# Fitting a minibinder to an Acinetobacter DUF1311 protein

A phenylalanine ends the target's chain, placing an aromatic ring on a loop beside a mostly helical binding site. The target is a DUF1311 domain-containing protein from Acinetobacter, and our binder is a helical miniprotein of 67 residues. All structures and binding outcomes here come from computation, not measurement.

Target sequence: MRQKVIYSATLLVSSLLMSNTHAASFSCKAAKLKAEQKICYTLVLNDADVRLATTYQIVLHALPMGGRDAEKDQQFKWLKQRNACGSNTQCIQRAYQQRQQQLDLLLQERVLSHGPF

Starting binder: MSVPELIRFFLAVLNSGPSKPEGKRMIEVLSDPSISDQEKLKEMAEFSEKHPEYLQELMRDFLKSNQ

The two are predicted to dock like this:
Amino acid sequence: MRQKVIYSATLLVSSLLMSNTHAASFSCKAAKLKAEQKICYTLVLNDADVRLATTYQIVLHALPMGGRDAEKDQQFKWLKQRNACGSNTQCIQRAYQQRQQQLDLLLQERVLSHGPF
Amino acid sequence: MSVPELIRFFLAVLNSGPSKPEGKRMIEVLSDPSISDQEKLKEMAEFSEKHPEYLQELMRDFLKSNQ
């Protein structure tokens, strides 16, 4: 009774075509806000969320304590702005683009100027 | 910063500090060419959330060694 290989291969092919049910920064299972629901089911927004969440975590752990608190406050304010977009895809996408630019600048100035990157 | 550059940066950070099983797994994932960049980013975000103190230590060591 060995059925694991067939299911694994089939799921892999199917998930490449339909991978829209996850977000990096919050649980799609519990998402009740319109913006969160939109992000979960829109591939370009989900990809933006993954990139932003990853960049935010890197910046957060590279900053000294006072800078970390300031960035947490900025992230909280930004989340409220993003959530105020409701289901408007372009509003959400612009919010991610603008915040990503801010975080990329911090990463460049505080981290990458000290390294080989 | 491009996504491939972000992945290379995370690899450099992982290699800058103490070796732990979760760090070794992460290096294996990020070094695997069969894994997509988007999946690598998800793994990086998950690692950062699960191991905040280890990541802080790795980042501190990285910044120290690249002064």

Each step applies swaps to the parent sequence, meaning the best design so far, and is judged against it. Swapped residues always belong to the binder, and the partners they touch belong to the target.

## 1. Q38N + S48A

In binder helix 3, Gln38 rests against target Asp47, and Ser48 against target Gln57. The pair of swaps is predicted to stabilize the complex, and the variant becomes the parent sequence.

Asn38 only grazes Asp47 and Val50. Ala48 keeps the Gln57 contact and adds a backbone hydrogen bond to target His61, while binder Phe9 reaches target Leu107. Alanine favors helices more than serine does, which may help, but neither swap is tested alone.

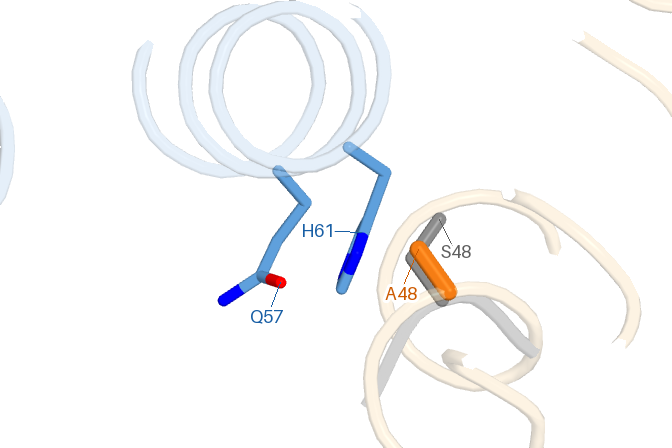
S48A beside target Gln57 and His61, with the old side chain gray, the new one orange and target residues blue. Throughout, dashed lines are the polar contacts of just the one model drawn; some don't hold up in repeat predictions, and the text doesn't count them.

## 2. F9D + E46Y

Phe9, in binder helix 1, lies against target Ile58, Leu107 and Val111. Glu46, in helix 3, has no regular partner. Predicted binding strength for this variant is far lower than for the parent sequence, which we keep.

The model no longer settles on a reliable complex. Aspartate at 9 is the likelier cause, since burying a charge among hydrocarbon side chains strips away its water with nothing in return.

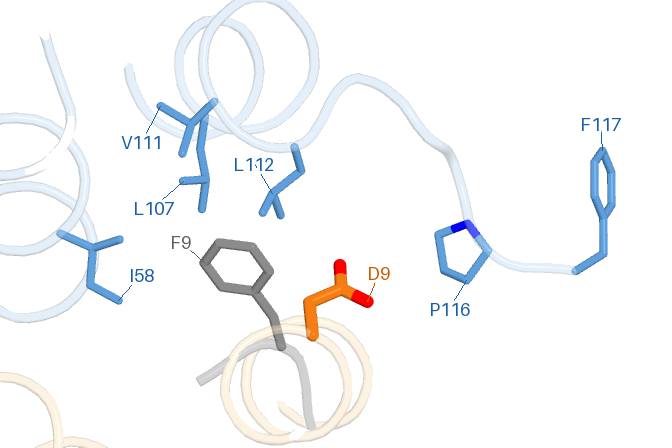
F9D among target Ile58, Leu107, Val111 and Phe117.

## 3. E5S + L55F

Glu5, in binder helix 1, makes no lasting target contact, while Leu55, in helix 4, leans on target His61. With these swaps, the binder is expected to bind less strongly, so both are dropped.

Ser5 also lacks a partner, and Phe55 touches Ile58 as well as His61. Binder Asn38 gains a hydrogen bond to target Asp47, and binder Met59 and Phe62 add packing, but binder Gln56 loses its hydrogen bond and packing with His61. That loss could matter, as could serine's weaker preference for helices.

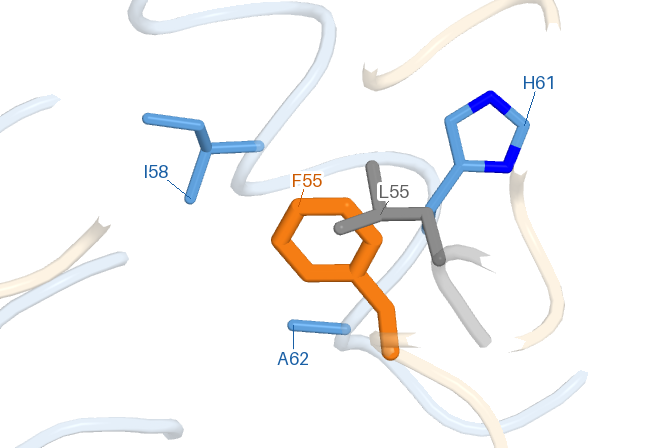
L55F near target Ile58, His61 and Ala62.

## 4. F9L + L55F + S65K

Phe9 sits on target Ile58, Leu107 and Val111, and Leu55 on His61. Ser65, in helix 4, has no stable partner. This combination seems to help predicted binding greatly, and all three swaps are carried forward.

Leu9 contacts target Ile58, Val111, Leu112 and Phe117, Phe55 spans Ile58 and His61, and Lys65 stays free of the target. Elsewhere, binder Ala45 meets target Ala53, binder Gln56 hydrogen-bonds to the His61 backbone, and binder Val3 leaves target Arg51.

Notice that L55F has now appeared in both a loss and a gain, so context matters. Positions 9 and 55 both reach Ile58, and a smaller side chain at one may make room for a ring at the other.

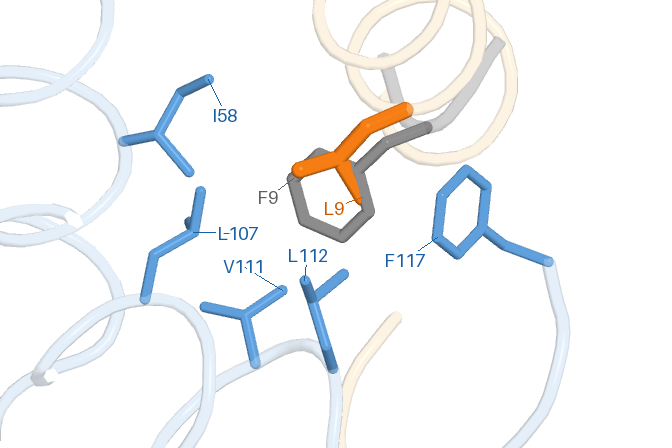
F9L beside target Ile58, Val111, Leu112 and Phe117.

## 5. N38V + Q56L

In the parent sequence, Asn38 hydrogen-bonds to target Asp47. Gln56, in helix 4, hydrogen-bonds to target His61 and Arg68 and also packs against His61. The computed effect of the swaps is a more stable complex, and this variant is the new parent sequence.

Val38 merely brushes Asp47 and Val50, while Leu56 lies against His61 and Arg68. Why might giving up hydrogen bonds cost so little? Exposed ones compete with water, whereas leucine can cover a histidine ring and the hydrocarbon stem of an arginine. The credit remains shared between the swaps.

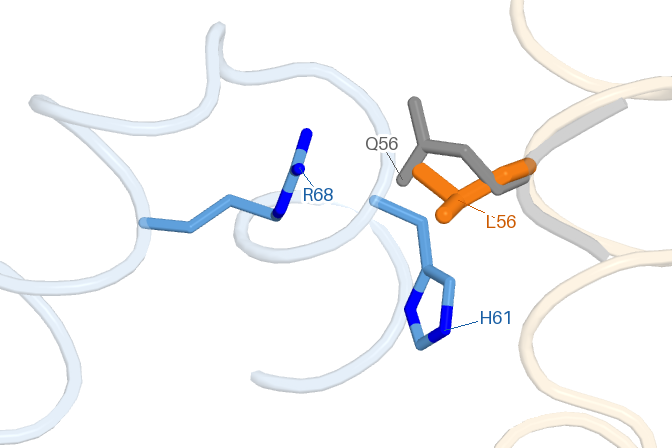
Q56L with target His61 and Arg68.

## 6. L9M + P52Y + F55I

Leu9 contacts target Ile58, Val111 and Phe117. In helix 4, Pro52 just reaches target His61, and Phe55 covers Ile58 and His61. Modelled binding strength falls far below that of the parent sequence, which stands.

No dependable binding arrangement emerges. Methionine and isoleucine are both hydrophobic, so shape may matter as much as greasiness. Losing Pro52 could also disturb its helix.

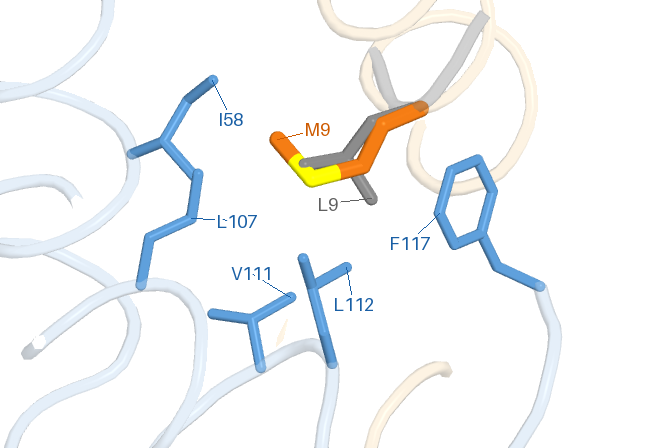
L9M overlaid on the parent's pose, near target Ile58, Val111 and Phe117.

## 7. L9W + F55W

Leu9 and Phe55 share target Ile58, with Leu9 also touching Val111 and Phe117, and Phe55 touching His61. Given tryptophan at both positions, the binder is predicted to bind much less strongly, and we discard the variant.

Its placement on the target becomes uncertain. Two bulky double rings probably crowd the space around Ile58, though either might be enough to do so.

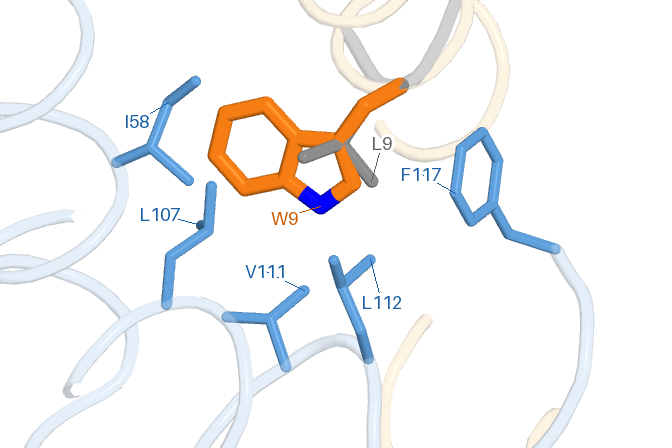
L9W superimposed on the parent's pose, with target Ile58, Leu107, Val111 and Phe117.

## 8. P52Q + Q67H

Pro52 has only slight contact with target His61, and Gln67, the binder's last residue, rests on target His114. These swaps seem to hurt predicted binding badly and are not kept.

Gln52 still skims His61, His67 trades the His114 contact for a hydrogen bond to target Ser113, and binder Glu49 stops packing on target Gln57. Such modest changes do not explain so large a drop.

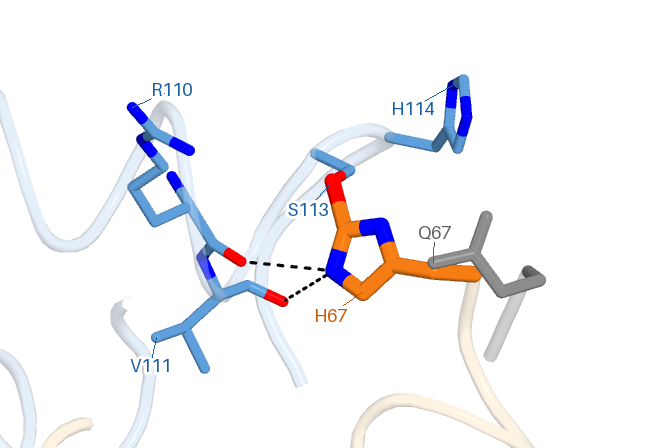
Q67H near target Val111, Ser113 and His114.

## 9. E5H + V38A

Glu5 now grazes target Phe117, and Val38 grazes target Asp47 and Val50. The swaps leave the modelled stability of the complex about unchanged, so the parent sequence stays.

His5 packs against Phe117, and Ala38 remains marginal. Binder Met1, Glu49 and Gln67 lose their packing on target Phe117, Gln57 and His114, respectively. Gains and losses may cancel, and position 38 does not appear to need valine specifically.

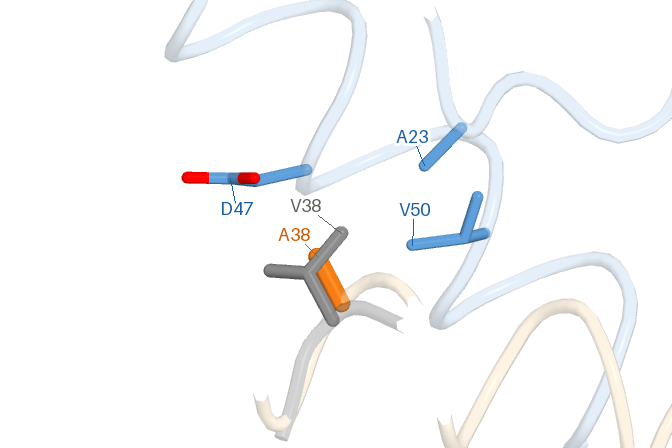
V38A beside target Ala23, Asp47 and Val50.

## 10. L6M + L41Q

Leu6, in helix 1, lightly touches target Arg51, Thr55, Ile58 and Leu107. Leu41, in helix 3, nestles against target Val50, Arg51 and Thr54, with a backbone hydrogen bond to Thr54. Binding strength is predicted to be far lower than for the parent sequence, and neither swap survives.

The model cannot place this binder with confidence. L41Q is the stronger suspect, because it puts a polar amide where leucine supplies close nonpolar packing.

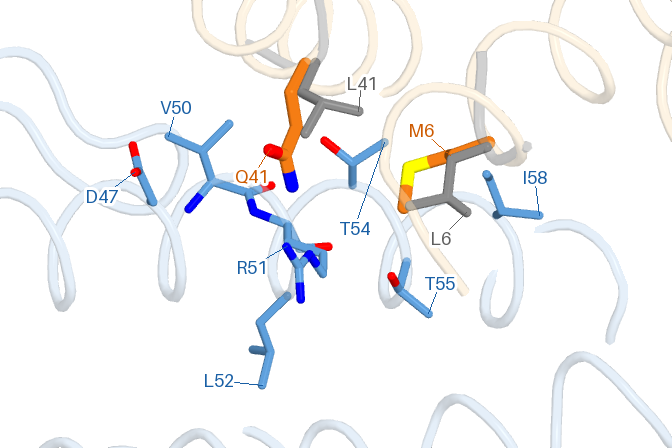
L41Q and L6M laid over the parent's pose, with target Val50, Arg51, Thr54 and Ile58.

## 11. A12H + A45V + L56M

Ala12, in helix 1, touches target Phe117, and Ala45, in helix 3, touches target Ala53. Leu56 lies on His61 and Arg68. Edited this way, the binder is expected to hold the target far more weakly, so we keep the parent sequence.

No trustworthy complex results. Alanines at an interface often mark close approaches, and enlarging these two may push the surfaces apart. Methionine at 56 could also contribute.

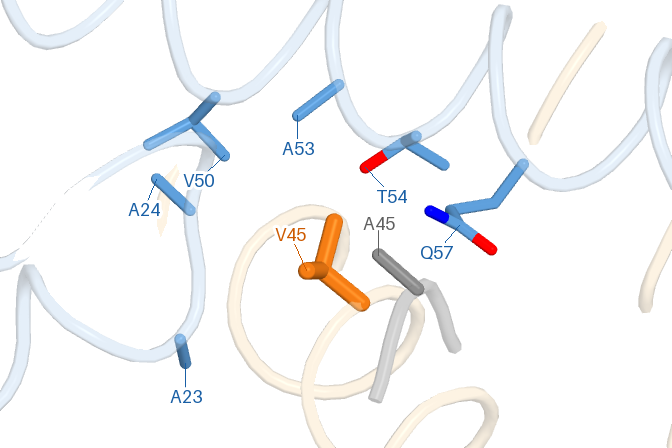
A45V facing target Val50, Ala53, Thr54 and Gln57.

## 12. V38W + F55Q + Q67G

Val38 sits at the fringe of target Asp47 and Val50, Phe55 covers Ile58 and His61, and Gln67 meets His114. The set appears very harmful to computed binding and is set aside.

The predicted docking is unreliable. Glutamine at 55 would remove nonpolar cover from Ile58, tryptophan may be too large for position 38, and glycine leaves no side chain for His114.

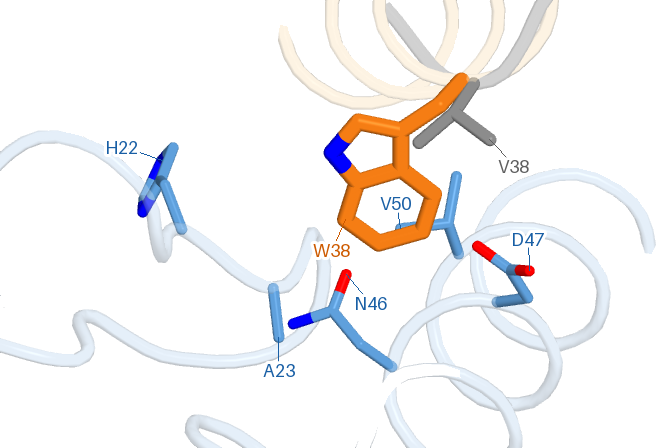
V38W placed on the parent's pose, near target His22, Asp47 and Val50.

## 13. P52E + R60W

Pro52 skims target His61, while Arg60, also in helix 4, has no consistent partner. Predicted complex stability is essentially unchanged, and the parent sequence is retained.

Glu52 forms a salt bridge with target Lys72, Trp60 brushes His61, and binder Ala48 makes a backbone hydrogen bond to His61. However, binder Phe55 and Met59 come off target Ile58, and binder Glu49 stops packing on Gln57. The lost packing may offset the polar gains. Proline is evidently not indispensable at 52.

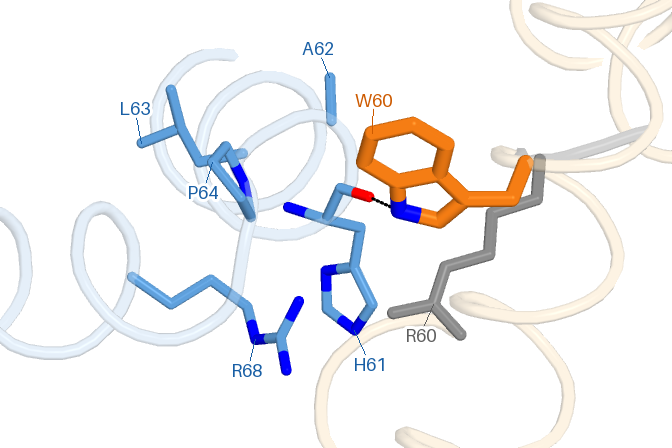
R60W near target His61, Pro64 and Arg68.

## 14. E46D + R60I

Neither Glu46 nor Arg60 holds a steady contact with the target. Computed binding strength is lower than for the parent sequence, so the swaps are rejected.

The new residues have no regular partners either, yet binder Glu49 loses its packing on target Gln57, and binder Met59 on target Ile58. The effect is probably indirect: aspartate and isoleucine favor helices less than the residues they replace.

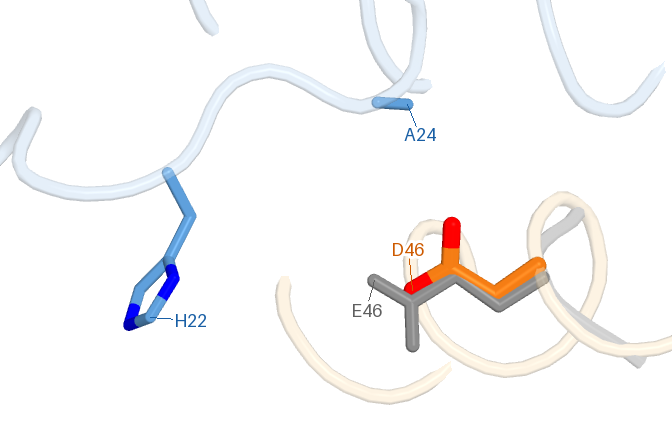
E46D with target His22 and Ala24.

## 15. L41F + E46N + N66D

Leu41 fits against target Val50, Arg51 and Thr54. Glu46 has no fixed partner, and Asn66, in helix 4, touches target His114. With these swaps, the binder is predicted to bind far less strongly, and the parent sequence remains.

The model finds no convincing fit. Both glutamine and phenylalanine at 41 have now accompanied large losses, suggesting a need for leucine's size as well as its hydrophobicity. Neither is tested in isolation.

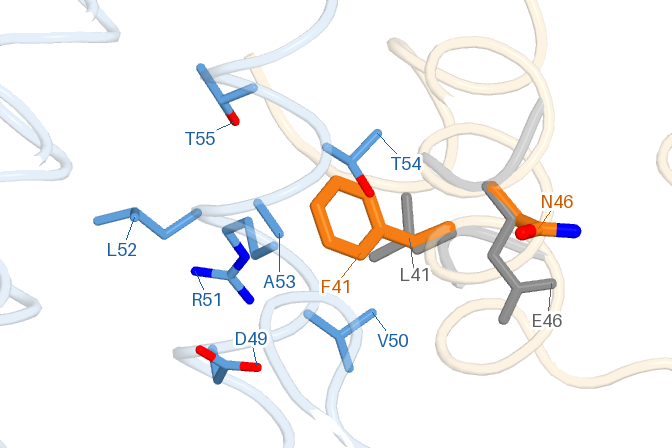
L41F and E46N overlaid on the parent's pose, with target Val50, Arg51, Ala53 and Thr54.

## 16. L9M + K42F + L63Y

Leu9 contacts target Ile58, Val111 and Phe117. Lys42, in helix 3, brushes target His22, Ala24, Val50 and Thr54, and Leu63, in helix 4, rests on target Ala62. These swaps seem to damage predicted binding severely, and none is adopted.

The binder's position is again poorly defined. L9M is shared with step 6, which casts suspicion on it, but either new aromatic ring could also crowd the interface.

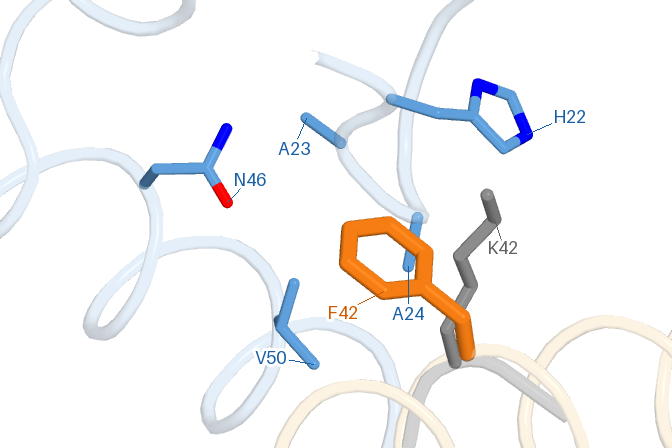
K42F superimposed on the parent's pose, near target His22, Ala24 and Val50.

## 17. R8Q + L9P + E46A

Arg8, in helix 1, grazes target Phe117, next to Leu9 on Ile58, Val111 and Phe117. Glu46 lacks a steady contact. The swaps are predicted to destabilize the complex greatly, and the parent sequence is kept.

No credible bound structure appears. Proline at 9 is the natural suspect: it cannot donate a backbone hydrogen bond and so tends to break a helix, and it lacks leucine's reach.

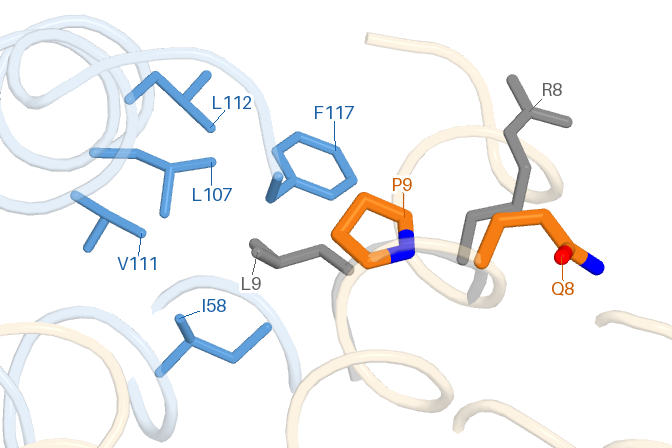
L9P and R8Q set on the parent's pose, with target Ile58, Val111 and Phe117.

## 18. M44E + F55Q

Met44, in helix 3, lies against target Thr54, and Phe55 against Ile58 and His61. Expected binding strength is far below that of the parent sequence, so both swaps are dropped.

The model gives no firm placement. Both swaps replace nonpolar packing with groups that prefer water. F55Q also features in the loss at step 12, which implicates it without clearing M44E.

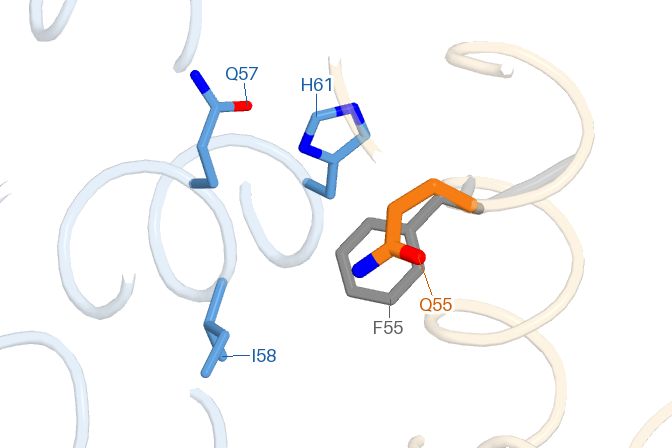
F55Q laid over the parent's pose, beside target Gln57, Ile58 and His61.

## The resulting design

The best design is the one from step 5, carrying F9L + Q38V + S48A + L55F + Q56L + S65K. It is predicted to bind far better than the starting binder, with a confidently modelled interface.

Final binder: MSVPELIRLFLAVLNSGPSKPEGKRMIEVLSDPSISDVEKLKEMAEFAEKHPEYFLELMRDFLKKNQ

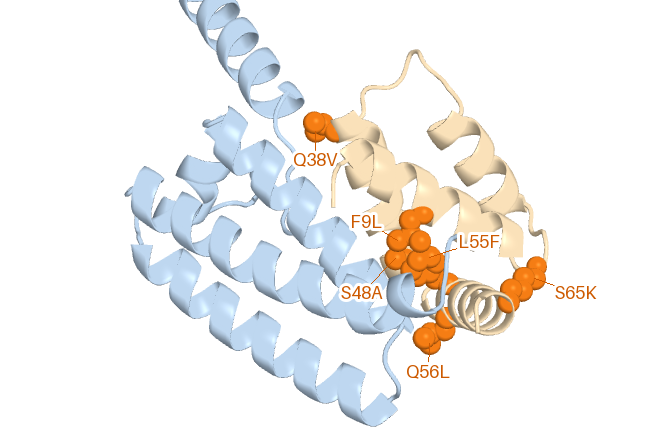
The whole final complex, with the target pale blue, the binder pale orange and side chains that differ from the start as orange spheres.

## What this target wants

Because the swaps come in groups, each preference is an inference. The predictions favor well-fitted hydrophobic side chains around target Ile58. Binder Leu9 links it to Val111 and the terminal Phe117, while binder Phe55 links it to His61, with support from binder Phe10 and Met59. Leucine suits position 56, against target His61 and Arg68.

Along helix 3, the predictions favor leucine at 41 against target Val50, Arg51 and Thr54, and nonpolar Met44 beside it. Small alanines suit binder positions 12, 45 and 48, facing target Phe117, Ala53 and Gln57. Position 38 accepts valine or alanine.

They disfavor polar or charged groups at 9, 41, 44 and 55, extra bulk at close contacts, and swaps that weaken helices. Even similar hydrophobic residues, such as methionine at 9 or isoleucine at 55, appear only in poorly performing variants. Avoid trading packing for a new hydrogen bond or salt bridge at the edge, which brings no predicted gain here.